User: The target is GDP-mannose pyrophosphatase from Hyphomicrobiales: MKRTQYPLRTPWFSVRADDCVTGSNVEIASYYTLEFPDFVHVLATSGDDVVLVRQYRHAYKGLSLELPGGIMDAGESDPVAAAARELEEETGYGQGLWKHVMALSVDPARQANKLHFVRAEDVVTGAARPEATEDIETVLVSRDEALRLARTGGIVNAGHAAFVLIGLGA

The starting minibinder is: SSAKEKLKKAKTKEERLMVLGEALEENIPSKKQQLEIMMAVGMRYLEGPEKLLEAIQDVIEYLEQ

Folding the sequences together gives this model.
Amino acid sequence: MKRTQYPLRTPWFSVRADDCVTGSNVEIASYYTLEFPDFVHVLATSGDDVVLVRQYRHAYKGLSLELPGGIMDAGESDPVAAAARELEEETGYGQGLWKHVMALSVDPARQANKLHFVRAEDVVTGAARPEATEDIETVLVSRDEALRLARTGGIVNAGHAAFVLIGLGA
Amino acid sequence: SSAKEKLKKAKTKEERLMVLGEALEENIPSKKQQLEIMMAVGMRYLEGPEKLLEAIQDVIEYLEQ
Repeated sequence: MKRTQYPLRTPWFSVRADDCVTGSNVEIASYYTLEFPDFVHVLATSGDDVVLVRQYRHAYKGLSLELPGGIMDAGESDPVAAAARELEEETGYGQGLWKHVMALSVDPARQANKLHFVRAEDVVTGAARPEATEDIETVLVSRDEALRLARTGGIVNAGHAAFVLIGLGA
Repeated sequence: SSAKEKLKKAKTKEERLMVLGEALEENIPSKKQQLEIMMAVGMRYLEGPEKLLEAIQDVIEYLEQ
């Protein structure tokens, strides 16, 4: 029989352990899964402009060109609303026509959380409101340039590059 | 000092993470960055549950250096 236990529960994440337990003489194997919050990323366009952000990422040790987005807040259940919040905070863009395109796993071997791809068309700009410690620059590129960047390693986050290709690709 | 002292009194992994969370809130203004640090610490559990404690200690030492 399989048992599920939570060796760790916190406000930020949980660890789930799945064991196989049977009668006598059955070996118990523990499989650990991290339960992190879901992520959202938005492919936002205004005509031929694709809204990207650039920021320094310490783990990458360089500037990273990315889709706007982030981690869903505690209590947020609508990835479209979360994506809209992140887009406005990081870039000041908002409004437009919004659609949840798909949810993918971040790492199906180890993490239970999803990565939500959200599409926003006909967005318009306003004032950006990044968090005080975020150093984020809004970067507009053409649709063709976004596709070129995704194909050639210019967007270094694999999930972001995939979403650009999915959302804009021929 | 205070977070290091609270960490010594903590008896469970949950208590130690709560101590870390309080230290992050006091020292890191960005809630988003606080969560990112917590998740990075949580990833250390996959290297072995004892590695989680080491990560908590390292971050708290950094915050209170």

Model: All structures and binding outcomes here are computed predictions, with no measurements behind them.

User: The first candidate has G to I at position 42, where glycine grazes target F13 and L34. How does that affect the bound state?

Model: It is predicted to be greatly destabilised. No reliable pose emerges, perhaps because this helix lies too close to the target for a bulky side chain.

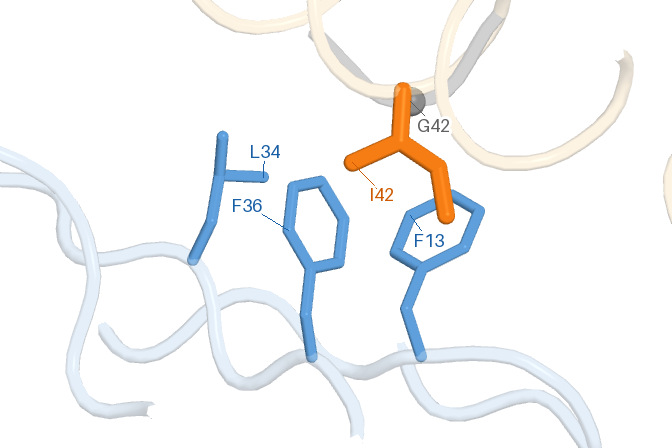
G to I at position 42 is overlaid on the earlier pose, with the old residue gray, the new orange, and target F13, L34 and F36 blue. Dashes in these pictures mark polar contacts in a single prediction; the text goes by what most predictions agree on, which may be fewer bonds.

User: Binder L35 rests against target W12 and I71. Is binding better or worse with L to R at position 35?

Model: Neither; predicted binding is about equal, so the starting design stays. Arginine keeps target I71 and trades W12 for a salt bridge with D73, plausibly an even exchange.

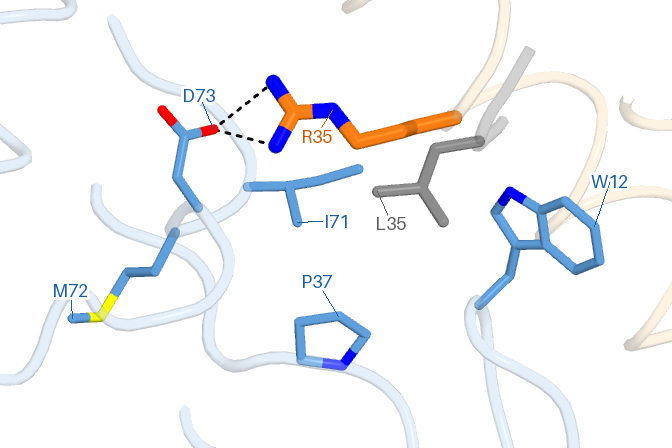
L to R at position 35 appears beside target W12, I71 and D73.

User: Binder M43 touches target L34 and F36, and binder L46 touches target Y32, L34 and R110. How does binding compare after L to A at position 35, M to F at position 43 and L to M at position 46?

Model: It is predicted to be worse than at the start. Phenylalanine adds target R110 and Q111, but methionine loses R110 and alanine only brushes I71. Lost packing may outweigh the gains, though no replacement is isolated.

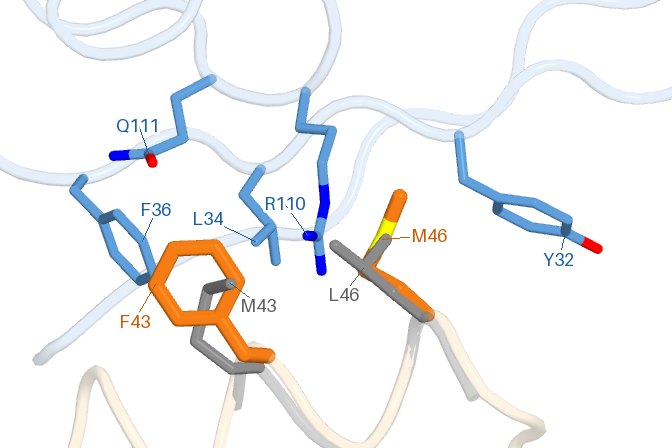
M to F at position 43 and L to M at position 46 appear with target Y32, F36 and R110.

User: Binder L17 meets target L8 and T10, while the binder's loop residue S30 has no lasting contact. What do L to F at position 17 and S to H at position 30 do to the complex's strength?

Model: Nothing notable is predicted, so neither is kept. Phenylalanine adds target F13, apparently to little benefit, and histidine finds no partner.

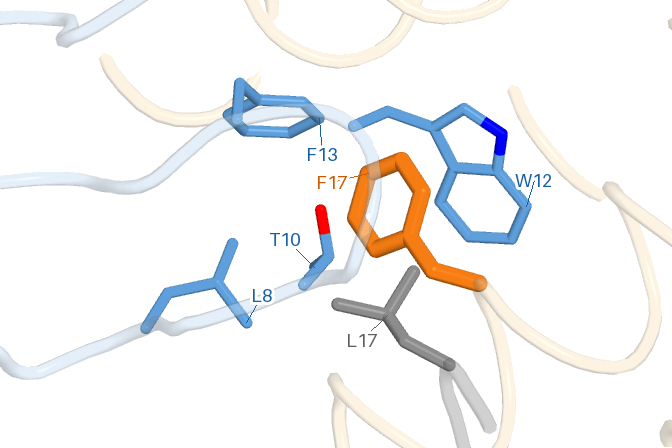
L to F at position 17 is shown with target L8, T10 and F13.

User: Binder M39 contacts target F36, F39 and I71, a helical turn from binder M43. Would M to L at position 39 with M to Q at position 43 gain or lose affinity?

Model: A gain is predicted, making this the best design so far. Leucine sits against target L34, F36 and F39, while glutamine hydrogen-bonds to Q111 and the R110 backbone. Satisfying this polar edge may help, as may new hydrogen bonds elsewhere to target Y56 and H58; neither replacement can take sole credit.

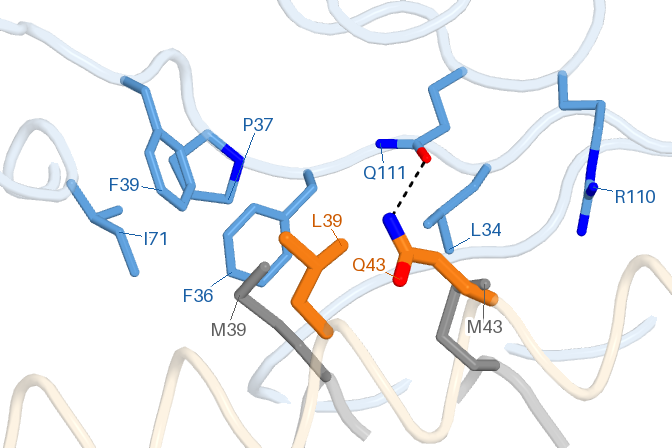
M to L at position 39 and M to Q at position 43 appear with target F36, F39, R110 and Q111.

User: Binder E14 leans on target L8, and binder Q33 hydrogen-bonds to the target's Y56 backbone. Would E to D at position 14 with Q to M at position 33 make a poorer binder?

Model: Yes, the predictions make it poorer. The shorter aspartate only skims target L8, R9 and T10, and methionine loses the hydrogen bond. Either loss could matter.

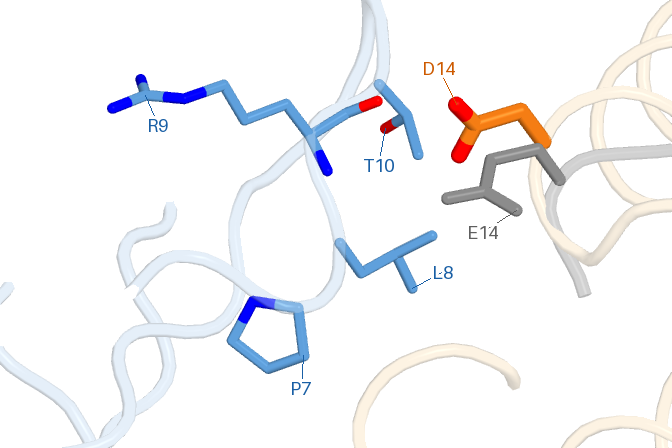
E to D at position 14 is drawn beside target L8, R9 and T10.

User: Binder L17 now touches target L8 and F13. How does L to I at position 17 affect the bound state?

Model: Its modelled stability is essentially unaltered, so leucine stays. Isoleucine meets target T10, W12 and F13, suggesting this patch accepts several hydrophobic shapes.

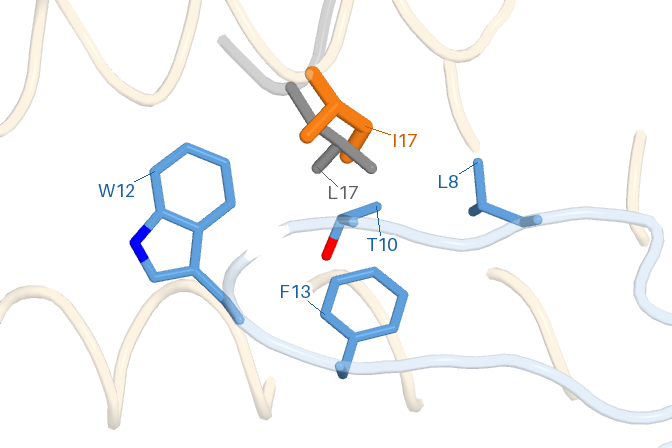
L to I at position 17 appears near target T10, W12 and F13.

User: Binder L35 still contacts target W12 and I71. Is L to R at position 35 better or worse than the best design so far?

Model: Better in predicted binding, and it is carried forward. Arginine lies along target I71, forms the D73 salt bridge and now also hydrogen-bonds to the I71 and M72 backbones. Those bonds may explain why a previously neutral replacement helps alongside binder L39 and Q43.

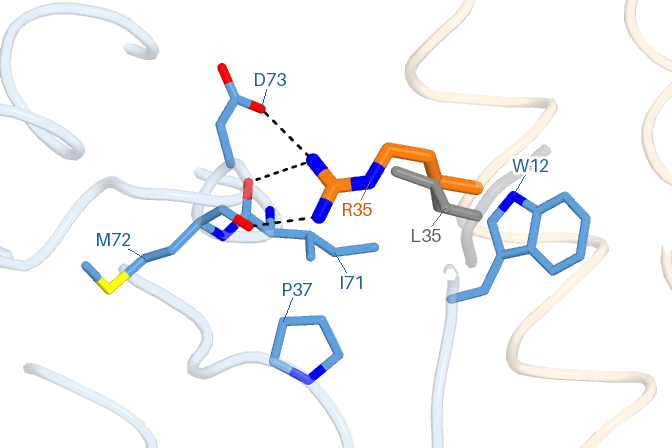
L to R at position 35 is shown with target I71, M72 and D73.

User: Binder G42 still grazes target F13 and L34, and binder Q57 has no stable contact. How does a candidate with G to A at position 42 and Q to E at position 57 compare?

Model: It is predicted to bind far worse. Alanine presses against target F13 and L34, glutamate finds no partner, and binder L39 loses target F13, P37 and I71. The added methyl may disturb neighbouring packing in this setting.

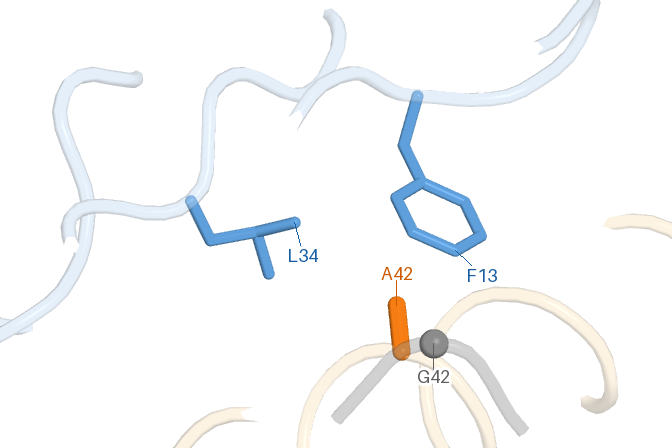
G to A at position 42 appears beside target F13 and L34.

User: What does replacing just that glycine, G to A at position 42, do to the complex?

Model: It is predicted to weaken it, though less severely. Alanine makes the same contacts and binder L39 suffers the same losses. Binder E57 thus seems to add a penalty that the contacts don't explain.

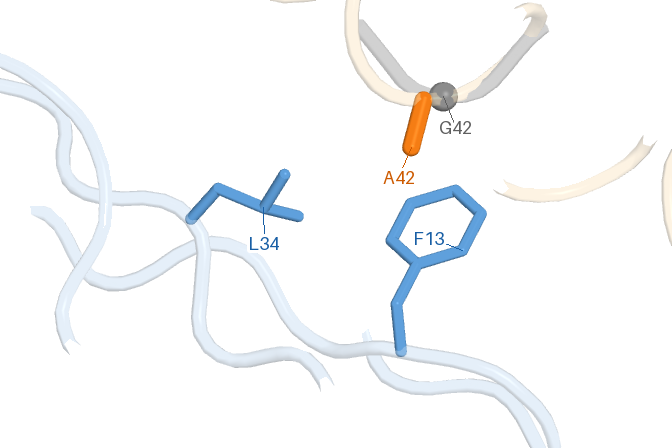
G to A at position 42 is drawn with target F13 and L34.

User: Binder K13 brushes target L8, and binder Q34 has no lasting contact. Would K to L at position 13, Q to R at position 34 and G to A at position 42 together gain or lose affinity?

Model: They are predicted to gain affinity, and all three are kept. Binder L13 and R34 add no contacts, but alanine now meets target F13 and F36, and binder L39 retains target F13 and I71. The helix may settle differently, accommodating the methyl; the contacts don't reveal how the other replacements contribute.

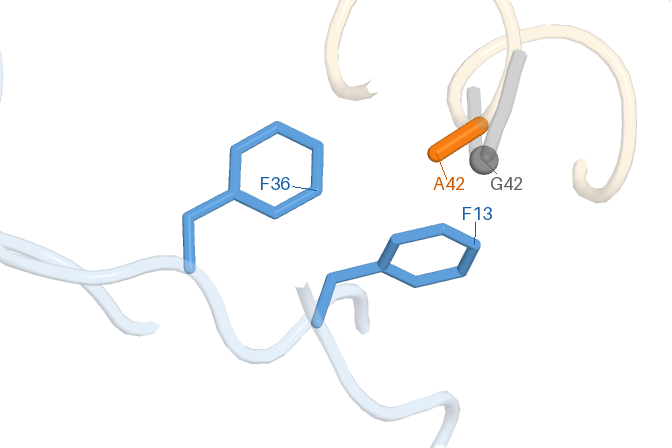
G to A at position 42 is shown beside target F13 and F36.

User: Binder M18 touches target P11 and W12, binder K32 bonds to target E90 and the G69 backbone, and binder R35 holds target I71, M72 and D73. Would M to E at position 18, K to D at position 32 and R to I at position 35 make a poorer binder?

Model: Yes, a far poorer one is predicted. Glutamate scarcely reaches target P11 and W12, aspartate faces the like charges of E86 and E90, and isoleucine keeps only I71 packing. Repulsion and lost contacts probably combine.

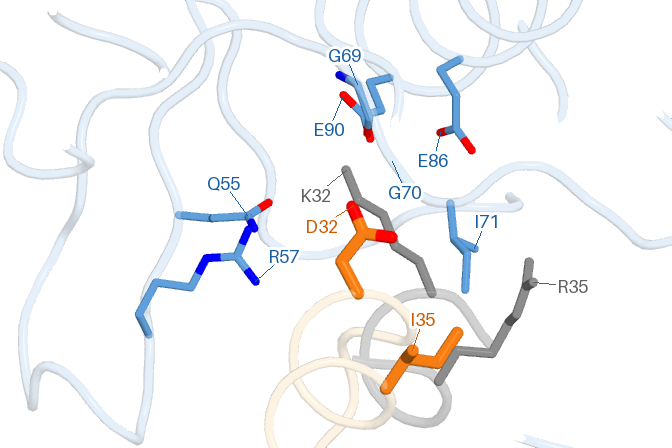
K to D at position 32 and R to I at position 35 appear with target I71, E86 and E90.

User: Binder E47 has no regular target partner. How does E to D at position 47 affect the bound state?

Model: Its computed stability is about the same, so glutamate stays. Aspartate is also unengaged, and a new salt bridge from binder K31 to target D73 brings no evident benefit.

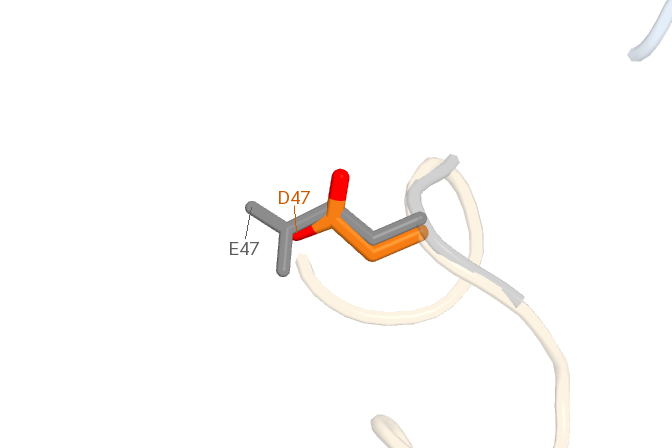
E to D at position 47 is shown, with no target residue close enough to draw.

User: Binder Y45 nestles against target P7, L8, V15 and Y32, while binder R35 pairs with target D73. Is binding better or worse with R to V at position 35 and Y to M at position 45?

Model: Far worse, by prediction. Valine touches target I71 but loses the salt bridge and hydrogen bonds, while methionine loses target P7. Both may contribute.

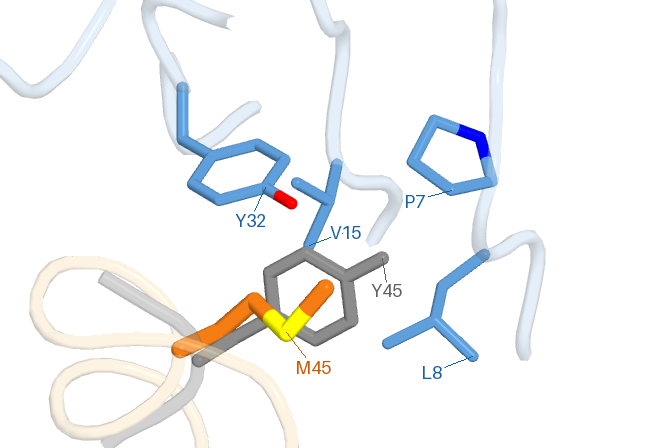
Y to M at position 45 appears among target P7, L8, V15 and Y32.

User: Binder P49 makes no persistent target contact. How does P to E at position 49 compare?

Model: It is predicted to bind comparably, and proline stays. Glutamate also finds no partner, and binder Y45 loses target P7, apparently at little cost.

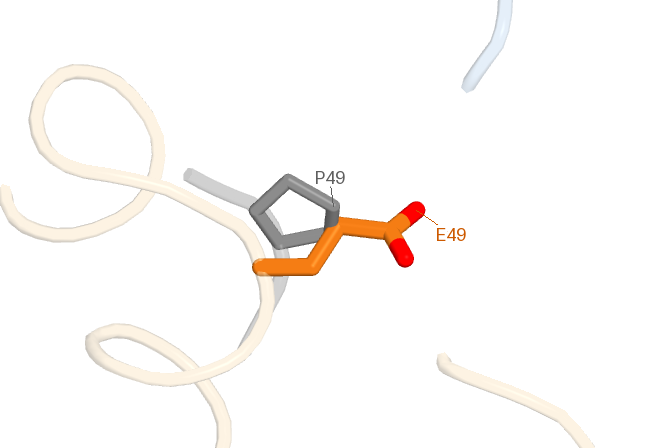
P to E at position 49 is shown, with no target residue near enough to draw.

User: Binder K31 skims target D73, binder A42 meets target F13 and F36, and binder L46 touches target Y32, L34 and R110. What do K to D at position 31, A to M at position 42 and L to I at position 46 do to the complex?

Model: They are predicted to weaken it greatly, leaving no dependable pose. Crowding at position 42 would fit the earlier isoleucine result there, though repulsion from target D73 or altered packing at position 46 could contribute.

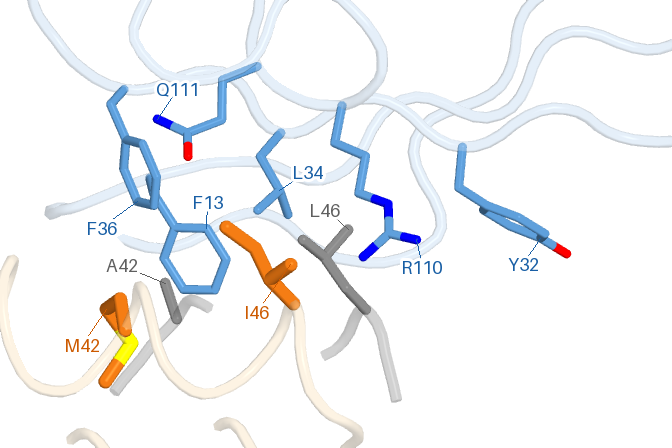
A to M at position 42 and L to I at position 46 appear with target F13, Y32, L34 and F36.

User: Which design is best overall, and what does this target want?

Model: The best, predicted to bind far better than the start, carries L13, R34, R35, L39, A42 and Q43: SSAKEKLKKAKTLEERLMVLGEALEENIPSKKQRREIMLAVAQRYLEGPEKLLEAIQDVIEYLEQ

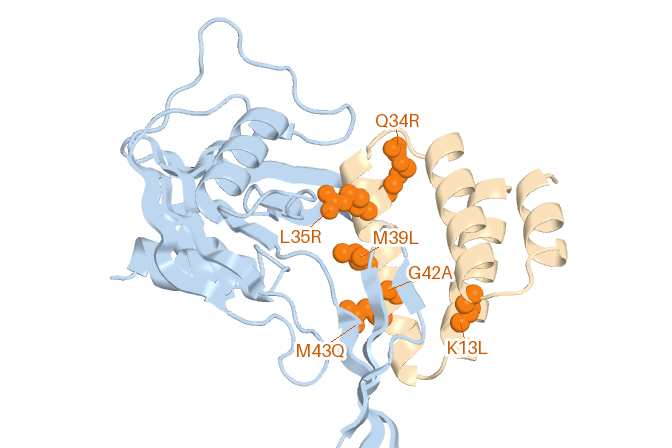
The final complex shows the target in pale blue, the binder in pale orange and the changed side chains as orange spheres.

The predictions favor a hydrophobic face, with binder L17, M18, M38, L39, Y45 and L46 covering the target surface around L8, W12, F13, Y32 and F36. Around it they favor matched polar groups: binder K32 and R35 for target E90 and D73, binder E36 for target R57, binder Q43 for target Q111, and binder E14 for the target's R9 backbone.

Position 42 does best small, with alanine favored only alongside binder L13 and R34. The predictions argue against bulk there and, from combined replacements, against acidic residues at positions 18 and 32 or trading the arginine at 35 for a short hydrophobic side chain.